Tuning an antibody interface against an HMA domain

The starting design was an antibody Fv modelled against an HMA domain-containing protein, with its binding loops spread over two of the target's helices, the neighbouring loops and the edge of a strand. The structures and all changes in binding came from prediction, with nothing measured at the bench.

Target sequence: MEHIEIRIDGMSCGGCVASVTRALQAVDGVKTVSVTLDPPQARVDFDAADTDAAEIERAVEDAGYDVIR

Starting design: VH: EVQLVQSGAEVKKPGASVKVSCKASGYDFTSHTMHWVRQAPGQGLEWIGGIIPKTGFTFYRRKFQGRVTMTADTSTSTVYMELSSLRSEDTAVYYCARFSVTRVRSYSYWGQGTLVTVSS VL: DVQVTQSPSSLSASVGDRVTITCRSSQSVPQSGGRPRLSWYLHKPGKAPQLLIYEASSRASGVPDRFSGSGSGTDFTLTISSLQPEDFATYYCQQYQIFSSTFGQGTKVEIK

Backbone model:
Amino acid sequence: MEHIEIRIDGMSCGGCVASVTRALQAVDGVKTVSVTLDPPQARVDFDAADTDAAEIERAVEDAGYDVIR
Amino acid sequence: EVQLVQSGAEVKKPGASVKVSCKASGYDFTSHTMHWVRQAPGQGLEWIGGIIPKTGFTFYRRKFQGRVTMTADTSTSTVYMELSSLRSEDTAVYYCARFSVTRVRSYSYWGQGTLVTVSS
Amino acid sequence: DVQVTQSPSSLSASVGDRVTITCRSSQSVPQSGGRPRLSWYLHKPGKAPQLLIYEASSRASGVPDRFSGSGSGTDFTLTISSLQPEDFATYYCQQYQIFSSTFGQGTKVEIK
């Protein structure tokens, strides 16, 4: 079980939180997702056998938001 | 080994509803999305929608919005698709397929298909 | 809505022939890690579809080398370099966007 915290640019509303949450929940092997506005970030627990940090970051980008590294 | 086993063929009259099941085994049922795809006689593959089993969140092709309902039962590792207000053009083989969002972004595992026939 | 169109709709070929099937999307196909979210499937009557190619050019596990995919943007190609008896089937391209999936209308490859 791995954990990642992803800082997200351009996320400013409750609808944004829901969109990012749904996108991350769809990723293979993602177990828990917590998305917040303050700070604007996603906390994700995942099974490294099914996915990795890069794929999870791509899911945030696929939802229309920028990942801050 | 991943297996998706669907319920048997159904014959329905126009205006009725059908509920097709898809039982998953060989993987963590809550770790992947499940999608439904159909093929009418002489036609191509048509995507219907999908579900995130862990949360119950569903997403449907606009054409089916309002007529389709997908549900998941994590205790039995089973996804259901119900299509209401059936018409003759809904006659098709209905497939469940496990979608991989990572790496392949495609449907690697499919159920055997369920023939639904709508006739008067 | 994204539309995906295959060409040709059908073709007749002999064992050993080189077959080329194209897939055109109405919008540029999204990429992940620089690779397009476009897949190819083989489908025979009475069987479930089988994944052949993902990310435009990557062969799925167990798929023979005679199958290859290419393309970017809106235009994609599946090539079968030397058609075998088991390759007579209908082929579908499929484009993925988050919470949405679109199949082409299919290309039927028949024995001449």

HC and LC mark the antibody's heavy and light chains, each numbered sequentially. Along one target helix, HC Thr33, Ile52, Thr55 and Phe57 joined LC Ile98 and Phe99 in covering Arg22, Ala23, Gln25 and Ala26. The third HC loop hydrogen-bonded to target Asp28, just beyond that helix. Salt bridges linked HC Asp28 to target Lys31, HC Arg105 to target Glu55, and LC Arg37 to target Asp62. This was the running best at the outset, and each new design was built from the running best and compared with it.

The first design, HC D28Y with HC T102Y, was computed to be unfavorable. HC Asp28 had paired with target Lys31, while HC Thr102 had hydrogen-bonded to target Asp28 and the backbone of Asp50. The new complex could not be placed reliably, so the lost charge and added bulk were only possible causes.

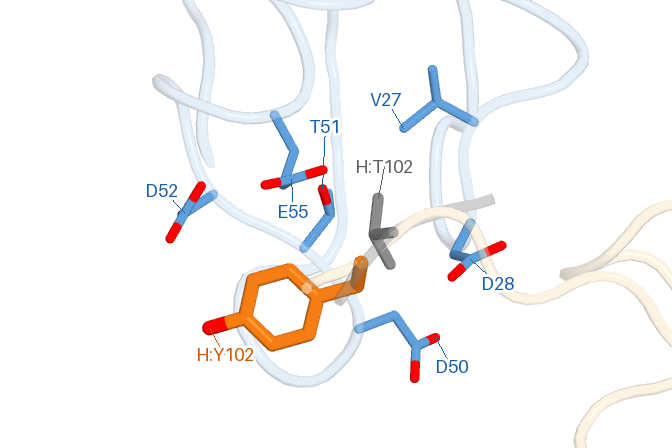
HC T102Y near target Asp28, Asp50, Thr51 and Glu55, with the old side chain gray, the new one orange and target residues blue. Dashes in these pictures mark polar contacts in a single prediction; the text follows the consensus of the predictions, so the two can differ.

Pairing HC S106P with LC G33R was computed to be strongly unfavorable. The serine had made no lasting target contact, and the glycine had only grazed target Arg58. No dependable pose emerged, though adding a proline or removing a glycine can change the shapes open to a loop.

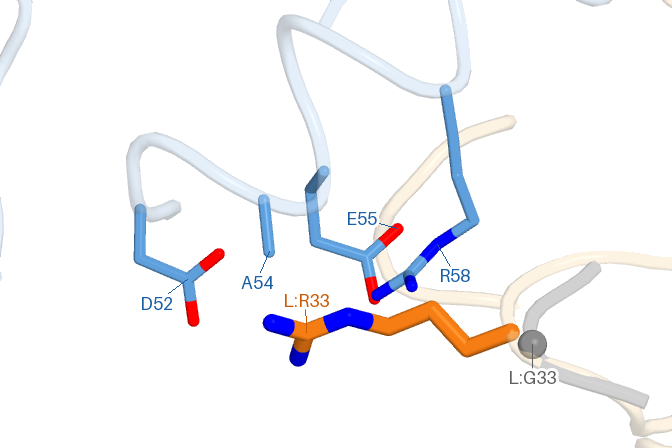
LC G33R, laid onto the earlier pose, near target Glu55 and Arg58.

Next came HC H32Y and LC F99R, which were computed to be highly unfavorable. HC His32 had rested on target Asp28, and LC Phe99 on target Arg22, Ala23 and Ala26. The resulting pose was uncertain, but swapping a ring for a positive charge beside that arginine plausibly hurt.

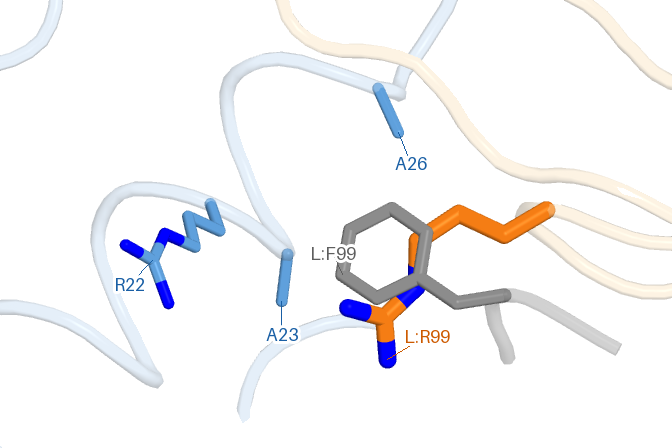
LC F99R beside target Arg22, Ala23 and Ala26.

For HC T33P with LC G33N, the computed effect was very unfavorable. HC Thr33 had packed against target Ala26, with LC Gly33 at the fringe near target Arg58. Both mutations could have disturbed the backbone, although there was no trustworthy structure to show it.

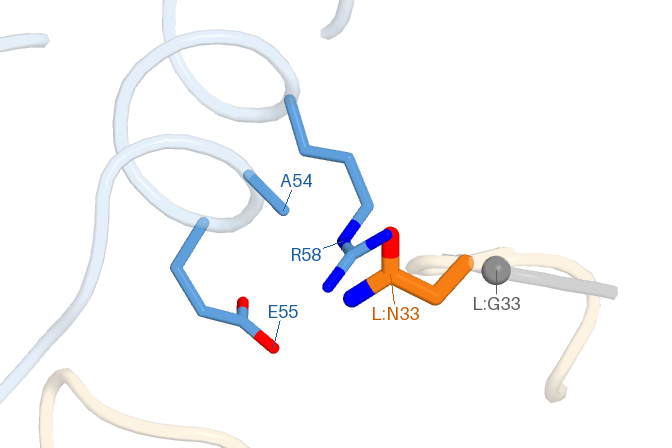
LC G33N, overlaid on the earlier pose, near target Ala54, Glu55 and Arg58.

HC T33V with HC K54R was computed to be favorable, and both mutations entered the running best. Valine kept the contact with target Ala26, offering that small nonpolar residue a methyl in place of a hydroxyl. Arginine retained the hydrogen bond to the backbone of target Lys31 and also packed against that residue. Elsewhere, hydrogen bonds appeared from HC Ser31 to target Lys31 and from LC Ser32 to target Asp62. Either mutation could have driven the gain.

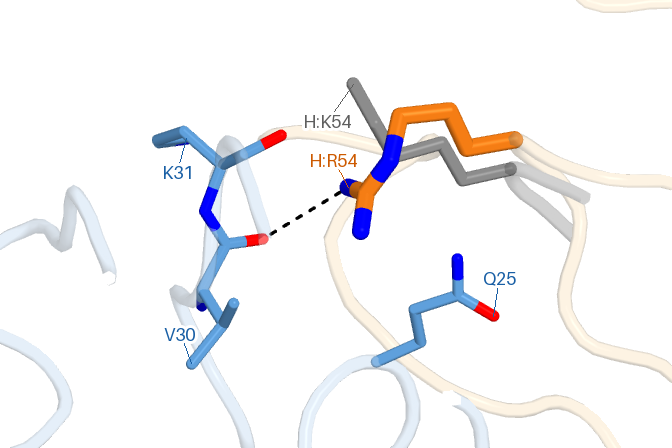
HC K54R beside target Gln25, Val30 and Lys31.

A design carrying LC S32F and LC I98Y was computed to be unfavorable. Phenylalanine leaned on target Arg58 but gave up the serine's hydrogen bond to target Asp62. Tyrosine reached target Ala59, leaving the isoleucine's place on target Ala23 and Ala26. The salt bridge from HC Arg105 to target Glu55 also disappeared, suggesting that the larger rings displaced more than they added.

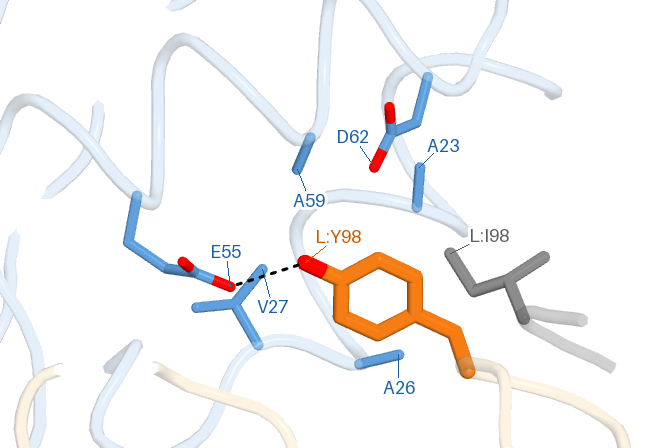
LC I98Y among target Ala23, Ala26 and Ala59.

Combining HC R54K with LC P36Y was computed to be unfavorable. Lysine still bonded to the backbone of target Lys31 but lacked arginine's packing, and LC Ser32 lost its bond to target Asp62. Neither residue at LC position 36 steadily touched the target. This fitted a preference for arginine at HC position 54 without isolating it.

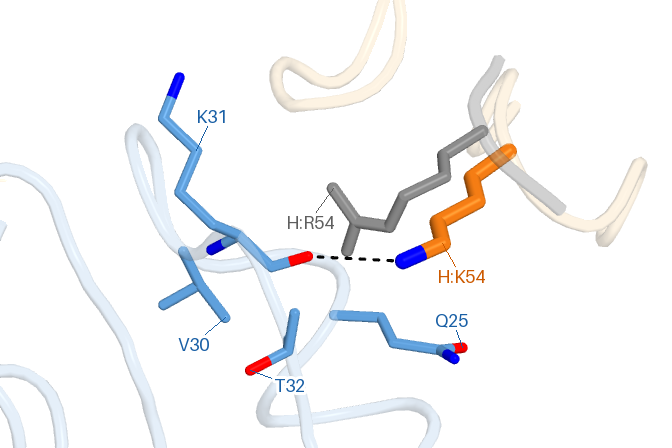
HC R54K beside target Gln25, Val30, Lys31 and Thr32.

LC R37F and LC I98V together were computed to be unfavorable. Phenylalanine lay against target Asp62 but could not replace arginine's salt bridge, and the shorter valine fell out of steady contact with target Ala23 and Ala26. HC Arg105 picked up a bridge to target Asp62, apparently too little to compensate.

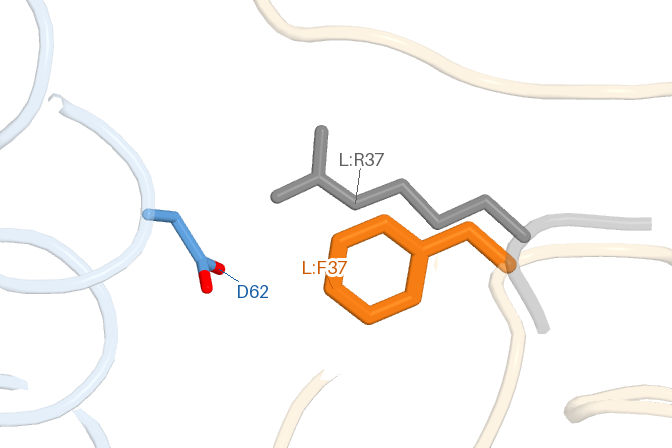
LC R37F next to target Asp62.

With HC T102V and LC F99T, the computed change was strongly unfavorable. HC Thr102 had hydrogen-bonded to target Asp28 and touched Val27 and Glu55, while LC Phe99 had covered target Arg22 and Ala26. A hydroxyl and a broad ring vanished at once, and with no reliable pose, this design could not say which mattered.

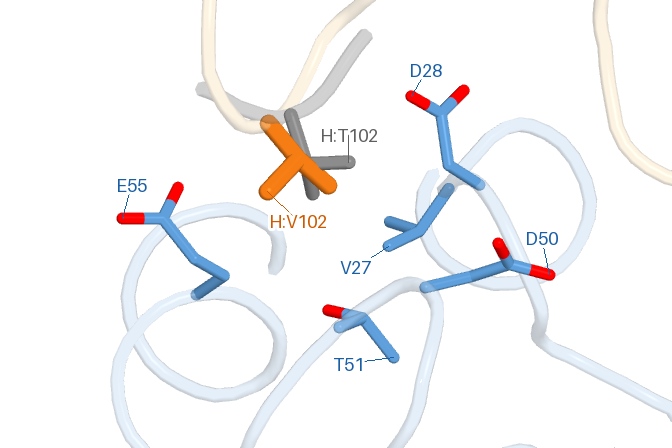
HC T102V among target Val27, Asp28, Thr51 and Glu55.

The pair HC H32F and HC S100N was computed to be favorable and was carried into the running best. Phenylalanine kept histidine's contact with target Asp28 and extended to target Asp50. Asparagine only brushed target Asp28, where serine had made a hydrogen bond, while HC Thr102 gained packing on target Asp28 and Thr51. A closer fit over these loops may have outweighed the lost bond.

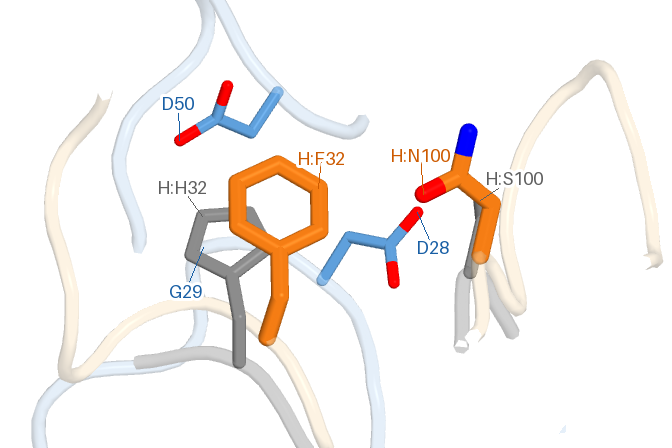
HC H32F and HC S100N near target Asp28, Gly29 and Asp50.

HC F57M with LC F99L was computed to be unfavorable. Both new side chains still met target Arg22, but leucine no longer reached target Ala26, and HC Thr55 and Thr102 lost their respective packing on target Gln25 and Thr51. New hydrogen bonds from the first HC loop did not make up the difference. Flat rings probably covered this helix better than aliphatic chains did.

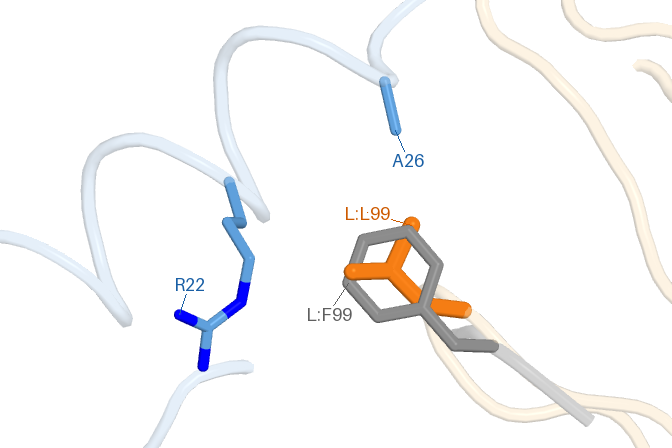
LC F99L beside target Arg22 and Ala26.

Introducing HC F57Y and LC S32G was computed to be unfavorable. Tyrosine sat on target Arg22 as phenylalanine had, whereas glycine lost the serine's hydrogen bond to target Asp62 and made only glancing contact. That missing bond was the likelier explanation.

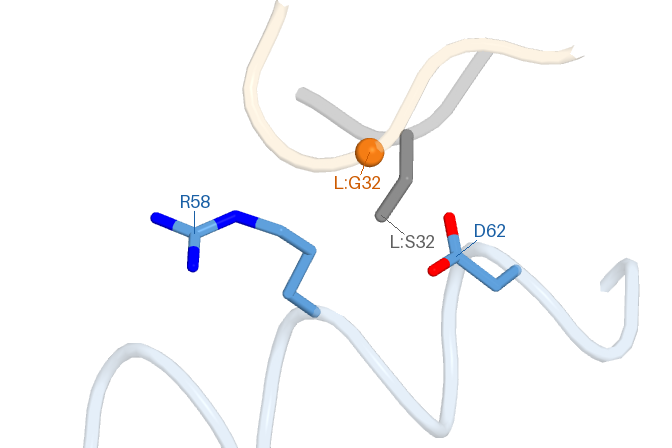
LC S32G near target Arg58 and Asp62.

HC F57Y with LC R37Y was computed to be roughly neutral, and the running best stayed unchanged. The contact between HC position 57 and target Arg22 persisted, while LC Tyr37 replaced the salt bridge to target Asp62 with a hydrogen bond and packing. LC Ser32 let go of that aspartate, but HC Arg105 gained a bridge to it. The target's carboxylate seemed able to accept a different set of polar partners.

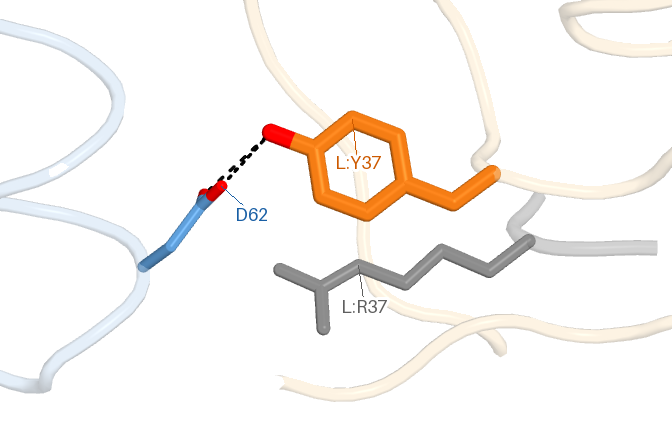
LC R37Y next to target Asp62.

The design with HC S31E and LC F99R was computed to be highly unfavorable. HC Ser31 had hydrogen-bonded to target Gly29 and Lys31, and LC Phe99 had lain over target Arg22 and Ala26. Although the pose was unresolved, every design putting a polar residue at LC position 99 had now fared very badly, which cast suspicion on the loss of that ring.

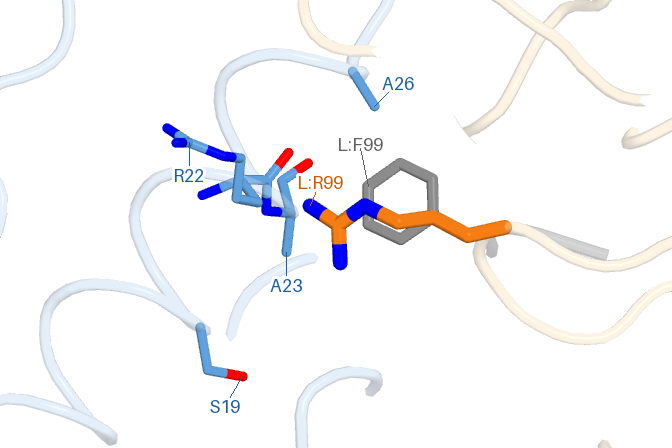
LC F99R, laid onto the earlier pose, near target Ser19, Arg22, Ala23 and Ala26.

Together, HC T55V and HC T102V were computed to be favorable, giving a new running best. HC Val55 stayed against target Gln25. HC Val102 gave up a hydrogen bond to target Thr51 but kept its backbone bond to target Asp28 and its packing on Asp28, Thr51 and Glu55. Valine has nearly threonine's shape and may simply have been easier to bury. The result also pointed to LC F99T as the problem in the earlier design containing HC T102V, although the surrounding sequence had since changed.

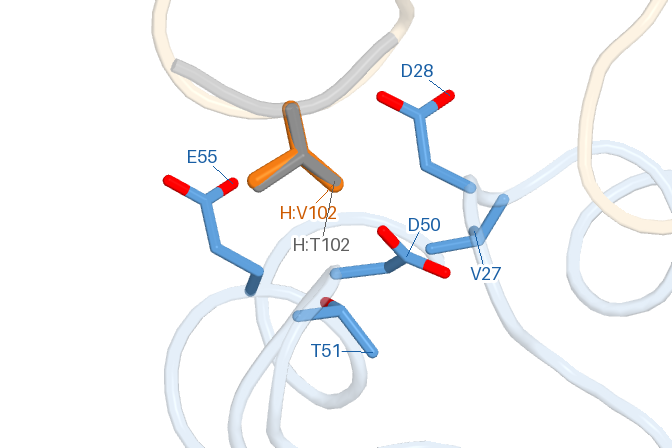
HC T102V among target Asp28, Asp50, Thr51 and Glu55.

HC I52H with HC F57D was computed to be strongly unfavorable. Isoleucine had packed on target Gln25 and Ala26; histidine kept the alanine contact and hydrogen-bonded to the glutamine's backbone. Aspartate formed a salt bridge with target Arg22, where phenylalanine had rested. However, HC Val55 lost its packing on target Gln25, as did LC Ile98 on target Ala23. Polar groups must shed water to pair up, and these new bonds probably repaid neither that cost nor the lost nonpolar cover.

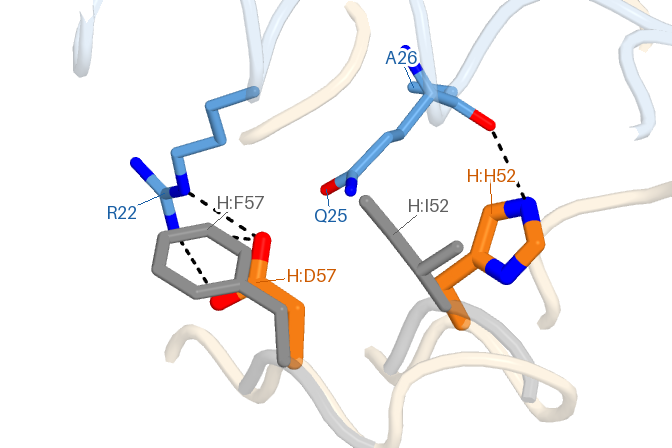
HC I52H and HC F57D against target Arg22, Gln25 and Ala26.

For HC S31Y with HC N100H, the computed outcome was very unfavorable. Tyrosine preserved the backbone bond to target Gly29 but traded the hydrogen bond to target Lys31 for packing, and histidine pressed on target Asp28, which asparagine had merely skimmed. The pose shifted, making some new contacts while breaking the salt bridge from HC Asp28 and the packing of HC Arg54 and Val101. The larger side chains may not have fitted the earlier arrangement.

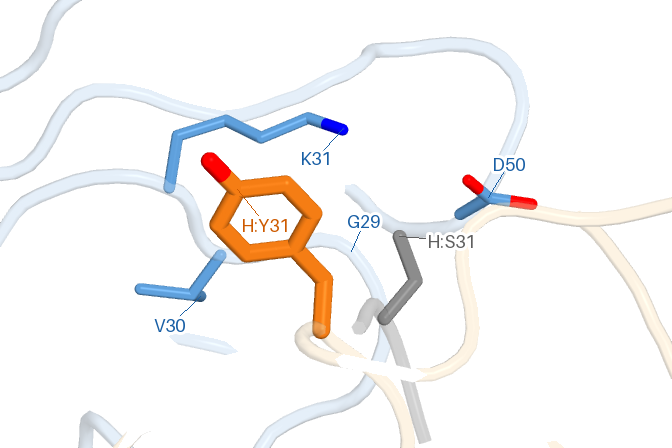
HC S31Y near target Gly29, Val30, Lys31 and Asp50.

The combination of HC V102N and HC R103H was computed to be unfavorable. Asparagine kept the backbone bond to target Asp28 and added hydrogen bonds to target Thr51 and the Asp50 backbone, but lost valine's packing on Thr51. Histidine grazed only target Glu55, where arginine had loosely spanned an acidic patch that included Asp50 and Asp52. Burying a polar amide, removing a positive charge, or both could have been responsible.

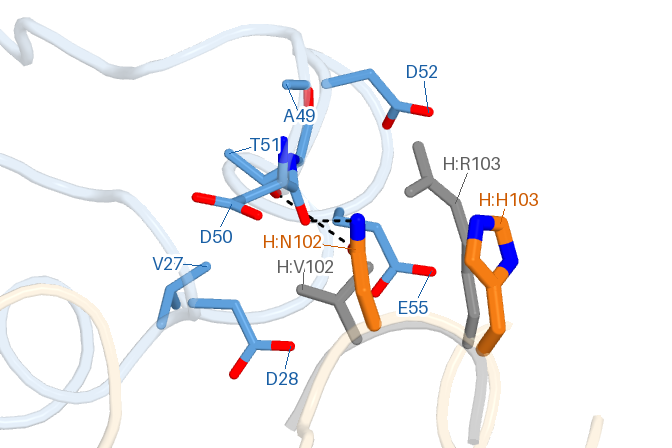
HC V102N and HC R103H near target Asp28, Asp50, Thr51, Asp52 and Glu55.

The best design overall therefore carried H32F, T33V, K54R, T55V, S100N and T102V, all in HC. Its predicted binding was far more favorable than that of the starting design, and its interface was modelled with confidence.

Final design: VH: EVQLVQSGAEVKKPGASVKVSCKASGYDFTSFVMHWVRQAPGQGLEWIGGIIPRVGFTFYRRKFQGRVTMTADTSTSTVYMELSSLRSEDTAVYYCARFNVVRVRSYSYWGQGTLVTVSS VL: DVQVTQSPSSLSASVGDRVTITCRSSQSVPQSGGRPRLSWYLHKPGKAPQLLIYEASSRASGVPDRFSGSGSGTDFTLTISSLQPEDFATYYCQQYQIFSSTFGQGTKVEIK

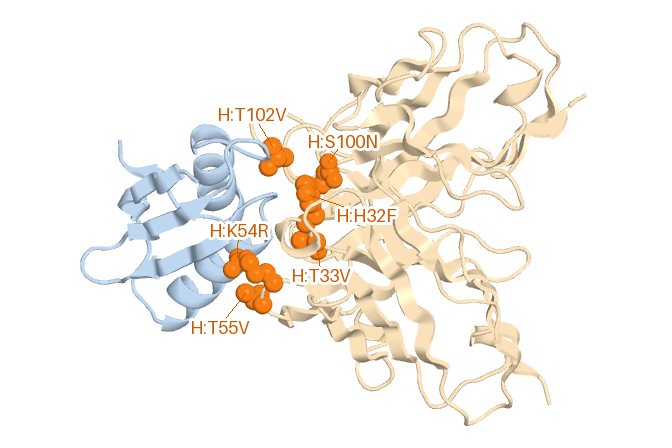
The whole final complex, with the target pale blue, the antibody pale orange and side chains that differ from the start as orange spheres.

Taken together, the predictions favored a close, nonpolar cover over the target helix from Arg22 to Ala26. This came from branched side chains at HC Val33, Ile52 and Val55 and LC Ile98, with aromatic rings at HC Phe57 and LC Phe99. Around target Asp28, they favored backbone hydrogen bonds from HC Val101 and Val102, with HC Phe32 packed alongside. At the charged edges they favored complementary partners: HC Asp28 and Ser31 for target Lys31, with HC Arg54 packed against it; HC Arg105 for target Glu55; and hydrogen-bond donors at LC positions 32 and 37 for target Asp62.

Because mutations came in pairs, these preferences remained inferences. The predictions went against designs that made the helix cover polar, shortened LC Ile98 or Phe99, put bulky rings in place of small interface residues, or introduced prolines into the loops. Extra hydrogen bonds and salt bridges were no guarantee of improvement, and the computed gains came from modest changes in shape that largely preserved the existing fit.